# Edits to a minibinder against a bacterial flagellin N-terminal domain-containing protein

The target was a bacterial flagellin N-terminal domain-containing protein, or possibly one domain of it.

Target sequence: MDFFDEILTYTYLKSSSLSLLLDSVQQQAPAITQKSGKQMMAEALTGRIRSDSSMLRQGAKNATEASNIAGIVANSSSAILTNLNQMLALAQEVKADSTKAAADAPKFTALAQGITSTIANSKYNNISLLDKSGWTGDSRLTINGGGNSASLKIQVGYDNSTFTLNDMSYLNSLSSVDLSSPTLDLNALISNLSTNITTATIIYNGNSALSTAYAGESAFLVKQADILTKAAKDAMPSEEDPLLRDLGSIISTTS

Starting minibinder sequence: MTKAEKLELIRELAKQYKDEDAKELAQIFIETVENAPDSEPLDSLIDYFIEALEVNKNAKPSQRKTALRLFASIIEQAIYVIIQSQ

Co-folded model of the target and the binder:
């Protein structure tokens, strides 16, 4: 066995061991028979590394998109919280001094209409982010049990991440509240506003953190893709024509 | 750094991993390159494997497949470079 045959045998054994490890990571792969021919192995390896780099860069774009979606939800939730806190203050003022109801009622209604408008306008690429009525029929979304949340699958390279959208359209009923109404249960309203503030705060904090986390995931995937790009480019011995060089070398060495 | 010093760094970085598949891929990389003829492309791939280990030492469980695939891809490219050098 000459030196070239020994190196080729050693390389195929290493490639087979590596293929088995890749199968354990991918959970499933077709049986791959080793082929004679240095060219076929070189082409498969080169094609795989370029495909991996491209997939990681697409994953980074997907993670950036998820970060942007979470950012919109956080900004909308922050705006909703501002209005809810002002509405709570107005309701508490009227409770303490009922003579202020006539002046405070139109302020309360305008703030509630601002919440309704924020919910209606919270969209990304025609995905309704805060209003569950927009989720039916969107193939990008899976409506979760109960119908008050939906899942968006984010493919981030070889991994998947689930992004959850939470409905806030139940706040739209606040636009129907008349703070000057003599039949208004003001204590129930104040309790409802306090609960809604707690819920919106959870959504705000969660999506602010998710926006940062997805931005970090995007940066992570870019680093991975950059390493692969360098490995593919700098490690090649020649860029003239690796295919023709391999064909000529293989053919010319027949004994 | 010399090739021997770089391979020792890979051994030390791999020890920081709890993931047995990551440790095995690092060992496969060392065995692939340690007795291969030196070349500038191969030396670059050794540097890139070190960088991959450093970038991924704090990879989250949701990043595990991406990290292991990166290690495997660099090993595959090292095999390609060794074959092409003959």
């Amino acid at each position: 066995m000459d030196f070239f045959d020994e190196i080729l045998t050693y390389t195929y054994l290493k490639s087979s061991s590596l293929s088995l490890l890749l199968d354990s990571v991918q959970q499933q792969a077709p049986a791959i028979t080793q082929k004679s021919g240095k060219q076929m192995m070189a082409e498969a390896l080169t094609g795989r590394i370029r495909s991996d780099s491209s997939m990681l860069r697409q994953g980074a774009k997907n993670a950036t998109e998820a970060s942007n979606i979470a950012g919109i939800v956080a900004n909308s939730s922050s705006a909703i919280l501002t209005n809810l806190n002002q509405m709570l203050a107005l309701a508490q003022e009227v409770k303490a001094d009922s003579t202020k109801a006539a002046a405070d009622a139109p302020k309360f209604t305008a703030l509630a209409q601002g919440i309704t408008s924020t919910i209606a306008n919270s969209k990304y690429n025609n995905i309704s982010l805060l209003d569950k009525s927009g989720w039916t029929g969107d193939s990008r979304l899976t409506i979760n049990g109960g119908g008050n949340s939906a899942s968006l699958k984010i493919q981030v390279g070889y991994d998947n991440s689930t992004f959850t959208l939470n409905d806030m359209s139940y706040l739209n009923s606040l636009s129907s509240v008349d703070l000057s109404s003599p039949t208004l249960d003001l204590n129930a309203l104040i309790s409802n506003l306090s609960t809604n503030i707690t819920t919106a705060t959870i959504i705000y904090n969660g999506n602010s953190a998710l926006s940062t986390a997805y931005a970090g995931e995007s940066a992570f995937l870019v680093k991975q893709a950059d390493i692969l790009t360098k490995a593919a480019k700098d490690a090649m011995p020649s860029e003239e024509d690796p295919l023709l060089r391999d064909l000529g070398s293989i053919i010319s060495t027949t004994s | 750094m010399t090739k021997a010093e770089k391979l020792e760094l890979i051994r030390e970085l791999a020890k920081q991993y709890k993931d047995e598949d990551a440790k095995e891929l690092a060992q496969i990389f060392i065995e692939t390159v340690e007795n291969a003829p030196d070349s500038e492309p191969l030396d670059s791939l050794i540097d890139y494997f070190i960088e991959a280990l450093e970038v991924n030492k704090n990879a989250k469980p949701s990043q595990r497949k991406t990290a292991l695939r990166l290690f495997a891809s660099i090993i595959e490219q090292a095999i390609y470079v060794i074959i092409q050098s003959q």

All structures and binding outcomes described here are computational predictions, and none was measured experimentally.

## 1. R69L + A72I

Both edits lay in binder helix 4. Arg69 formed a salt bridge with target Asp52, rested against target Tyr158 and sat near the like-charged target Arg48, while binder Ala72 had no persistent contact. Predicted affinity decreased sharply relative to the starting design, which remained the incumbent. The variant could not be placed reliably on the target. Removing a charged partner from Asp52 may have been costly, but this pair could not separate that effect from the added bulk at position 72.

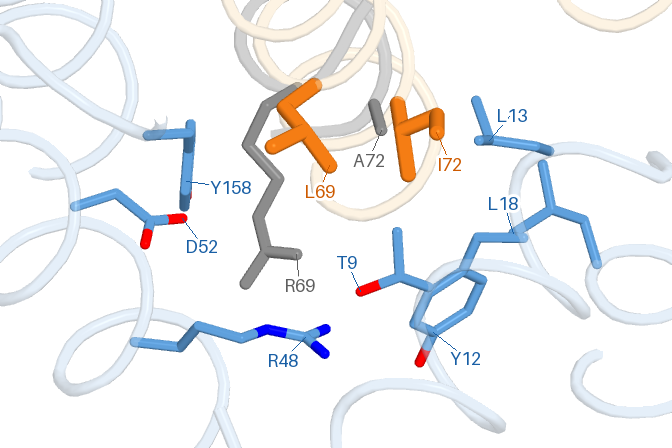
R69L + A72I near target Arg48, Asp52 and Tyr158, with old side chains in gray, new ones in orange and target residues in blue. Dashes in these pictures mark polar contacts in a single prediction; a bond that most other predictions lack is treated as absent in the text.

## 2. P41G

Pro41, in binder helix 3, only grazed target Asp234 and Ala235. The predicted effect was neutral, and the edit was not kept. Glycine grazed the same residues, and binder Leu70 picked up a contact with target Gln224. The proline ring probably contributed little at this margin of the interface.

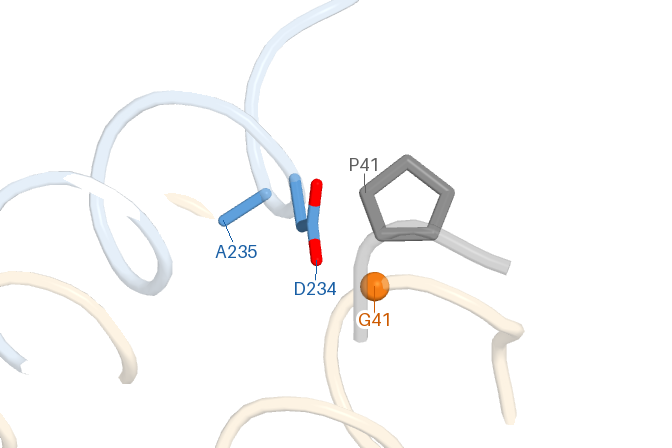
P41G beside target Asp234 and Ala235.

## 3. Y48F + R69K

Tyr48, in binder helix 3, lay against target Lys230, Ala231 and Asp234 and hydrogen-bonded to Asp234. Binder Arg69 paired with target Asp52 and touched target Tyr158. The variant matched the incumbent in silico and was set aside.

In a shifted pose, Phe48 retained the contacts with Lys230 and Ala231 but, lacking a hydroxyl, lost the hydrogen bond. Lys69 touched target Phe3 and Tyr158 without bridging to Asp52, and binder Thr66 lost its hydrogen bond to target Asp159. These polar links therefore seemed dispensable in this setting, although opposing effects of the edits may have cancelled.

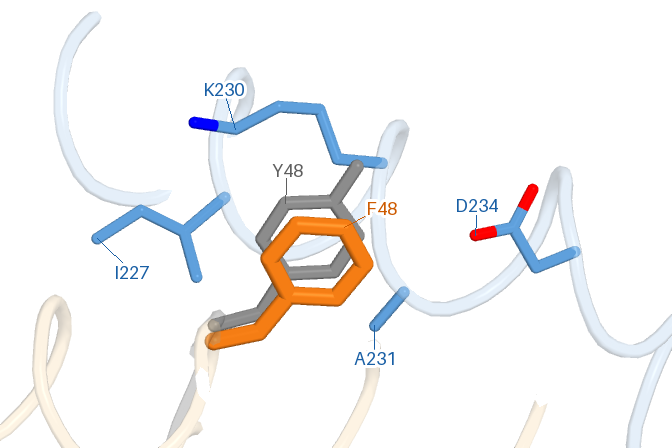
Y48F with target Ile227, Lys230, Ala231 and Asp234.

## 4. R69L

Binder Arg69, the neighbor of target Arg48, Asp52 and Tyr158, was changed to leucine on its own. The result was a large predicted loss, and the incumbent stood. No dependable binding mode emerged, so this edit was sufficient to account for the outcome of variant 1. Since lysine had been tolerated without the salt bridge, the site probably needed a long, positively charged side chain more than that particular bond.

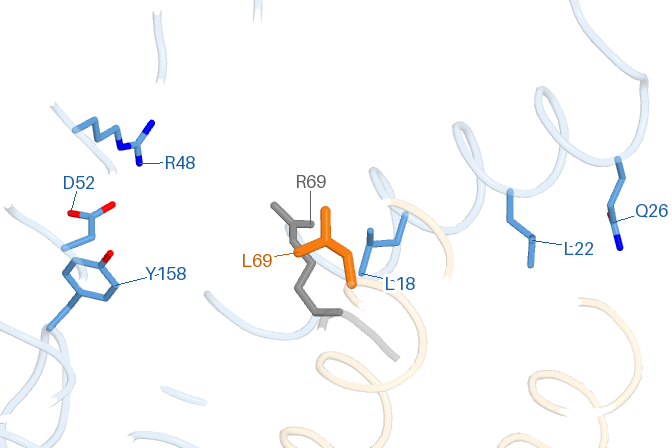
R69L with target Arg48, Asp52 and Tyr158.

## 5. Q63H

Gln63, in binder helix 4, hydrogen-bonded to target Glu217 and leaned on both that residue and target Phe220. The variant underperformed in silico and was discarded. Histidine still touched both residues but made no hydrogen bond, and the bond from binder Thr66 to target Asp159 also disappeared. Variant 3 had lost the latter without a net penalty, making the Glu217 bond the likelier cause. A rigid imidazole may not reach the carboxylate as a flexible amide can.

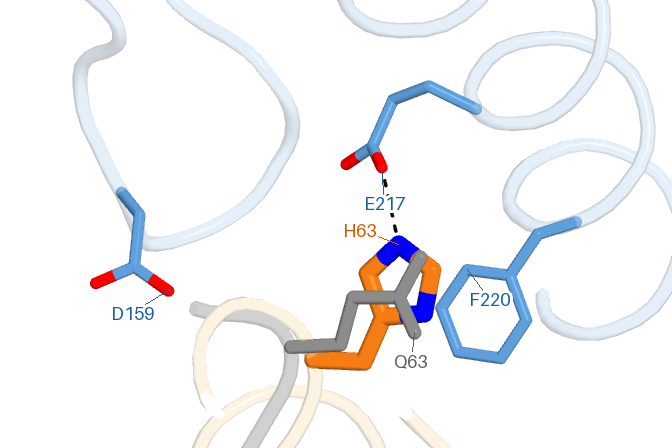
Q63H with target Asp159, Glu217 and Phe220.

## 6. L45R + L70F

Leu45, in binder helix 3, touched target Ala231, and Leu70, in binder helix 4, sat against target Ile227 and Leu228. The pair was predicted to diminish binding and was not carried forward. The modelled placement was too uncertain to assign new contacts. Either a charge or a bulky ring could have disturbed the fit against this nonpolar stretch of target helix.

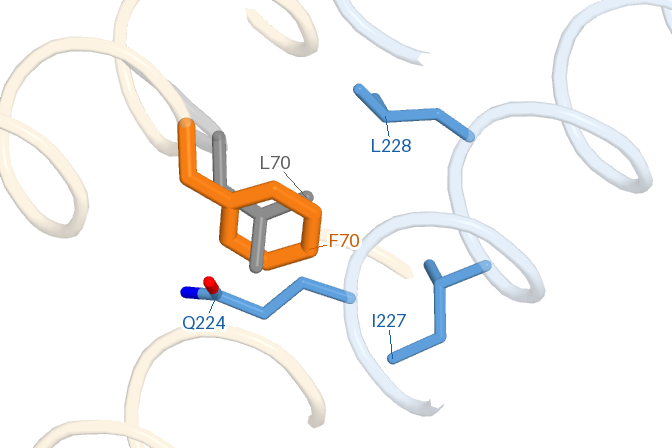
L70F with target Gln224, Ile227 and Leu228.

## 7. Y48D + T66V

Binder Tyr48 covered target Lys230, Ala231 and Asp234, hydrogen-bonding to the last. Thr66, in binder helix 4, hydrogen-bonded to target Asp159 and touched target Phe220. Predicted affinity increased greatly, and the variant became the incumbent.

The binder settled into a different pose. Asp48 formed a salt bridge with Lys230, which binder Glu51 relinquished, and kept contact with Ala231, though it lay near the like-charged Asp234. Val66 nestled among target Leu56, Tyr158, Phe220 and Gln224. Binder Val55 also reached target Lys223 and Ile227, and binder Lys65 formed a salt bridge with Asp159.

Valine resembles threonine in shape but has a methyl in place of the hydroxyl, which plausibly suited this largely hydrophobic pocket. Neither edit was tested alone, so the credit belonged to the pair.

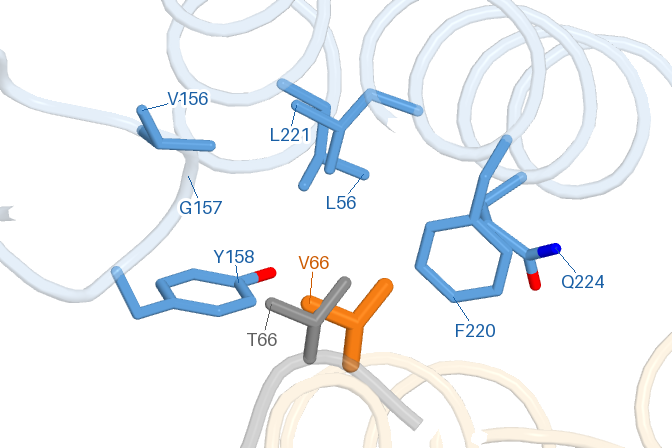
T66V among target Leu56, Tyr158, Phe220, Leu221 and Gln224.

## 8. I75Y + E76W

In helix 4 of the incumbent, Ile75 had no stable target contact, while Glu76 touched target Ile7 and Leu45 and formed a salt bridge with target Arg48. Predicted affinity was essentially unchanged, and neither edit was retained.

Tyr75 only brushed target Thr11, and Trp76 kept the contact with target Leu45 but gave up the salt bridge. As the pose moved, binder Leu45 reached target Asp234 and binder Tyr80 reached target Ala235. The added packing may have offset the lost charge pair.

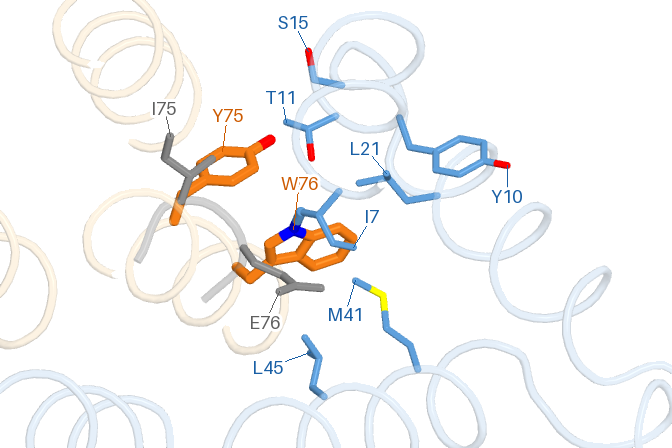
I75Y + E76W near target Ile7, Thr11, Met41 and Leu45.

## 9. E24K + L70F

Glu24, in binder helix 2, made no lasting contact with the target, whereas binder Leu70 adjoined target Ile227 and Leu228. The predicted effect was strongly negative, leaving the incumbent in place. As in variant 6, the complex could not be modelled with confidence. The shared L70F edit was the natural suspect, since phenylalanine may be too large for this site, but it was never isolated and the charge reversal could have contributed.

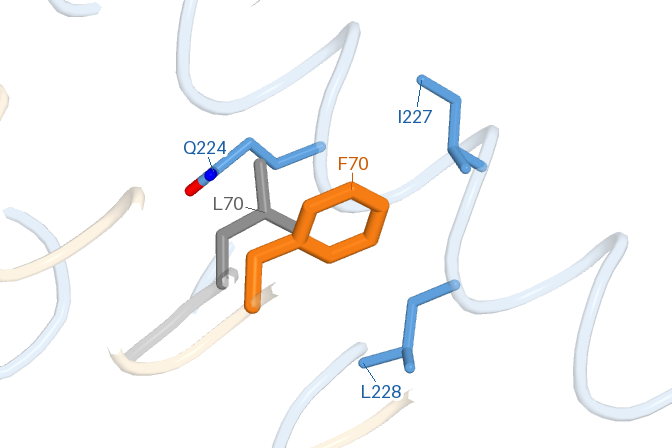
L70F beside target Gln224, Ile227 and Leu228.

## 10. I83V

Ile83, near the end of binder helix 4, touched target Lys38 and shared a backbone hydrogen bond with it. The variant showed neither a predicted gain nor a loss and was dropped. The shorter valine held no regular contact with the target, suggesting that the Lys38 interaction carried little weight.

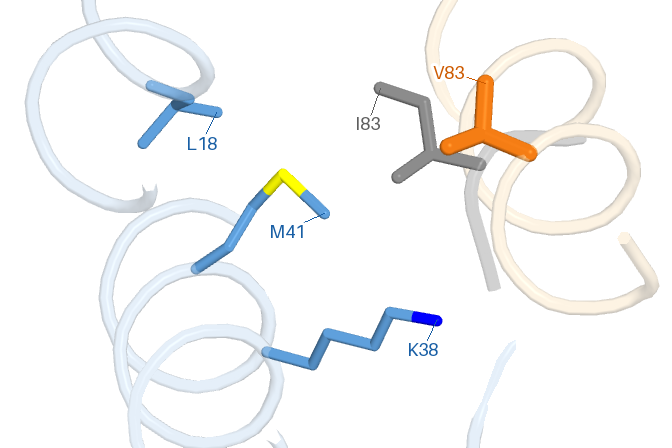
I83V with target Leu18, Lys38 and Met41.

## 11. D48E + A72P

Binder Asp48 bridged to target Lys230, touched target Ala231 and sat near target Asp234. Binder Ala72 by then contacted target Ile7. The variant underperformed the incumbent in silico by a wide margin and was rejected.

Glu48 preserved the salt bridge and the Ala231 contact, while Pro72 only skimmed target Thr11. The pose changed, with binder Val55 losing target Lys223 and binder Lys65 packing against target Asp159. Proline lacks the backbone amide hydrogen that a helix needs, so distortion of helix 4 was the more plausible explanation, although the longer acid was not ruled out.

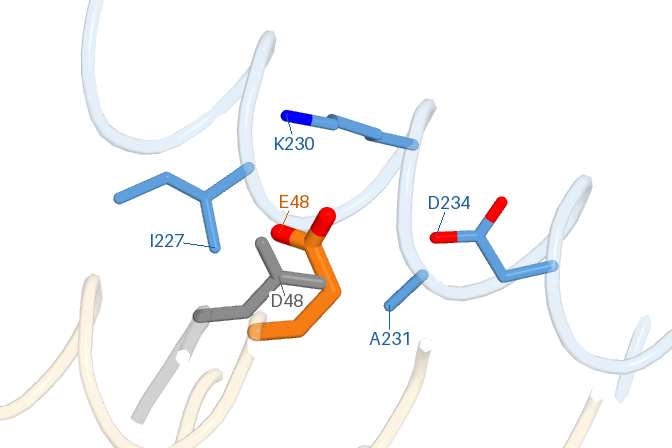
D48E with target Ile227, Lys230, Ala231 and Asp234.

## 12. I28Y + V66L

Ile28, in binder helix 2, touched target Thr11, and binder Val66 occupied the pocket of target Leu56, Tyr158, Phe220 and Gln224. Predicted affinity decreased, so the incumbent was retained.

Tyr28 contacted target Lys14 instead, and Leu66 kept the same neighbors as valine. In the altered pose, binder Gln77 touched target Ala231 and hydrogen-bonded to the backbone of target Ala232, but the salt bridge from binder Lys65 to target Asp159 was lost. Either larger side chain might have nudged the binder from a better fit.

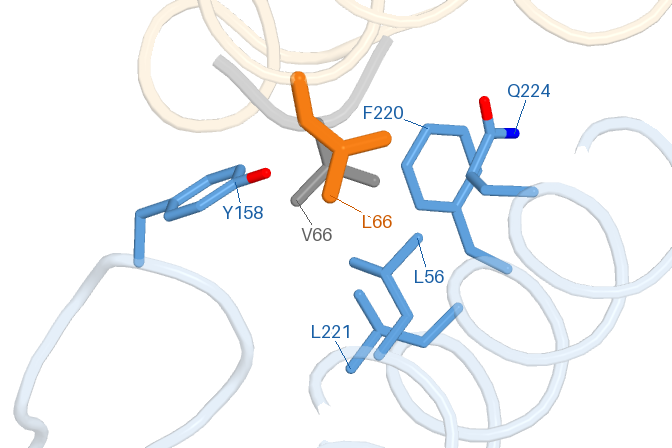
V66L among target Leu56, Tyr158, Phe220, Leu221 and Gln224.

## 13. Q77L

Gln77, in binder helix 4, lay against target Ile49 and Ala235. The edit was predicted to boost binding, and this variant became the incumbent.

Leu77 kept those contacts and extended them to target Leu45, Ala231 and Ala232. With an adjustment of the pose, binder Ile79 met target Met41 and binder Tyr80 met target Met236. The surroundings of position 77 were aliphatic, so leucine probably filled them without the cost of burying a polar amide.

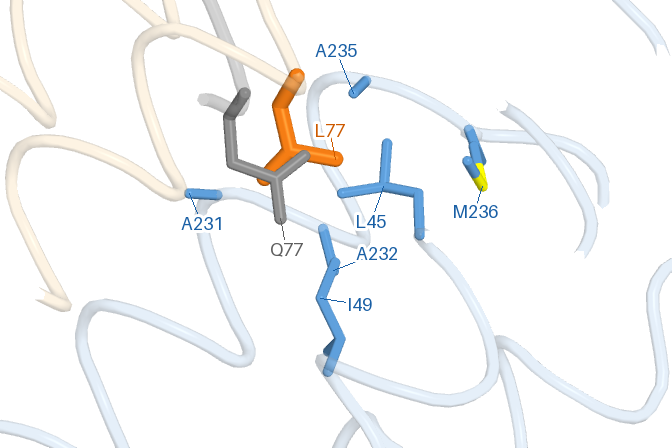
Q77L among target Leu45, Ile49, Ala231, Ala232, Ala235 and Met236.

## 14. D21E

Asp21, in binder helix 2, had no consistent target partner. The variant performed on a par with the incumbent in silico and was not adopted. Glu21 made only a glancing contact with target Leu20, and binder Ile79 lost touch with target Met41. Lengthening an acid outside the main interface apparently mattered little.

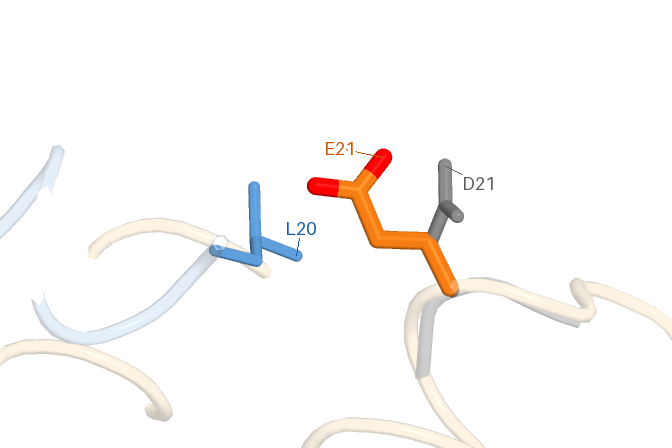
D21E near target Leu20, with the old binder superimposed on the new pose.

## 15. Q86H

Gln86, in the loop at the binder's C-terminus, lightly touched target Met1 and Phe4. No appreciable change in affinity was predicted, and glutamine was kept. His86 brushed target Lys38 instead. Binder Arg69 no longer lay close to target Arg48, and binder Ile79 again lost target Met41. The terminus was probably too loosely engaged for its side chain to matter.

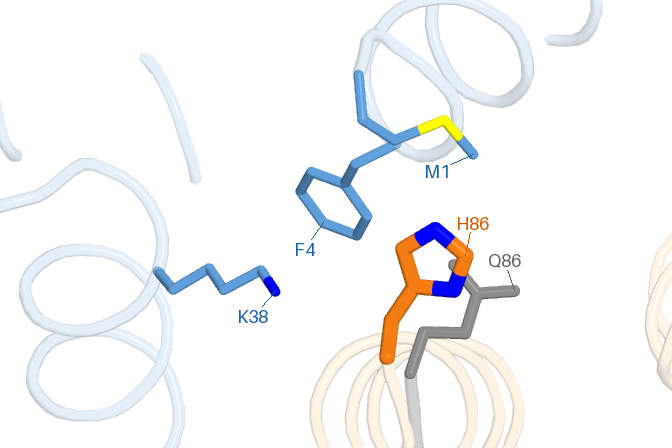
Q86H with target Met1, Phe4 and Lys38.

## 16. I83H

Binder Ile83 rested against target Lys38 in the incumbent. The predicted effect of histidine was negligible, and the edit was not carried forward. His83 exchanged that packing for a backbone hydrogen bond with Lys38, while the contact between binder Ile79 and target Met41 lapsed. Together with I83V, this suggested a permissive position.

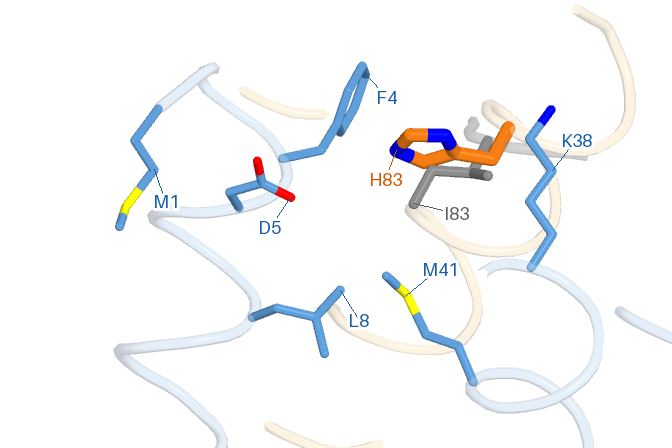
I83H with target Phe4, Lys38 and Met41.

## Final design and the preferences of the target

The best design was variant 13, carrying Y48D + T66V + Q77L. It showed a large predicted gain over the starting design, and its interface was modelled with confidence.

Final sequence: MTKAEKLELIRELAKQYKDEDAKELAQIFIETVENAPDSEPLDSLIDDFIEALEVNKNAKPSQRKVALRLFASIIELAIYVIIQSQ

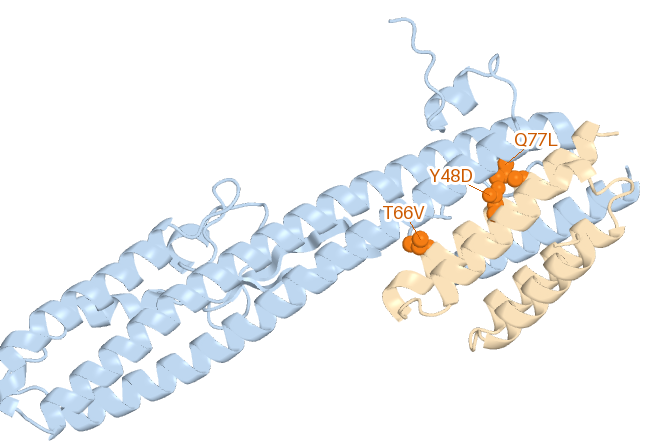
The final complex, with the target in pale blue, the binder in pale orange and side chains that differ from the start as orange spheres.

The predictions favored aliphatic side chains of modest size along binder helix 4. Leucine at 77, facing target Leu45, Ile49, Ala231, Ala232 and Ala235, gave the only predicted gain traced to a single edit. Valine at 66, enclosed by target Leu56, Tyr158, Phe220 and Leu221, was favored jointly with aspartate at 48, opposite target Lys230. Binder Leu45 and Leu70 completed the packing against target Ala231, Ile227 and Leu228.

Around this core, the predictions favored a long, basic residue at binder position 69, near target Asp52 and Tyr158, and glutamine at 63 to hydrogen-bond with target Glu217. Binder positions 21, 41, 83 and 86 were indifferent to the edits tried, and aromatic residues at 75 and 76 together brought no advantage.

The clearest binder residues to avoid were leucine at 69 and histidine at 63. Phenylalanine at 70, proline at 72, leucine at 66 and arginine at 45 also accompanied predicted losses, but only in paired edits, so the case against each was less certain.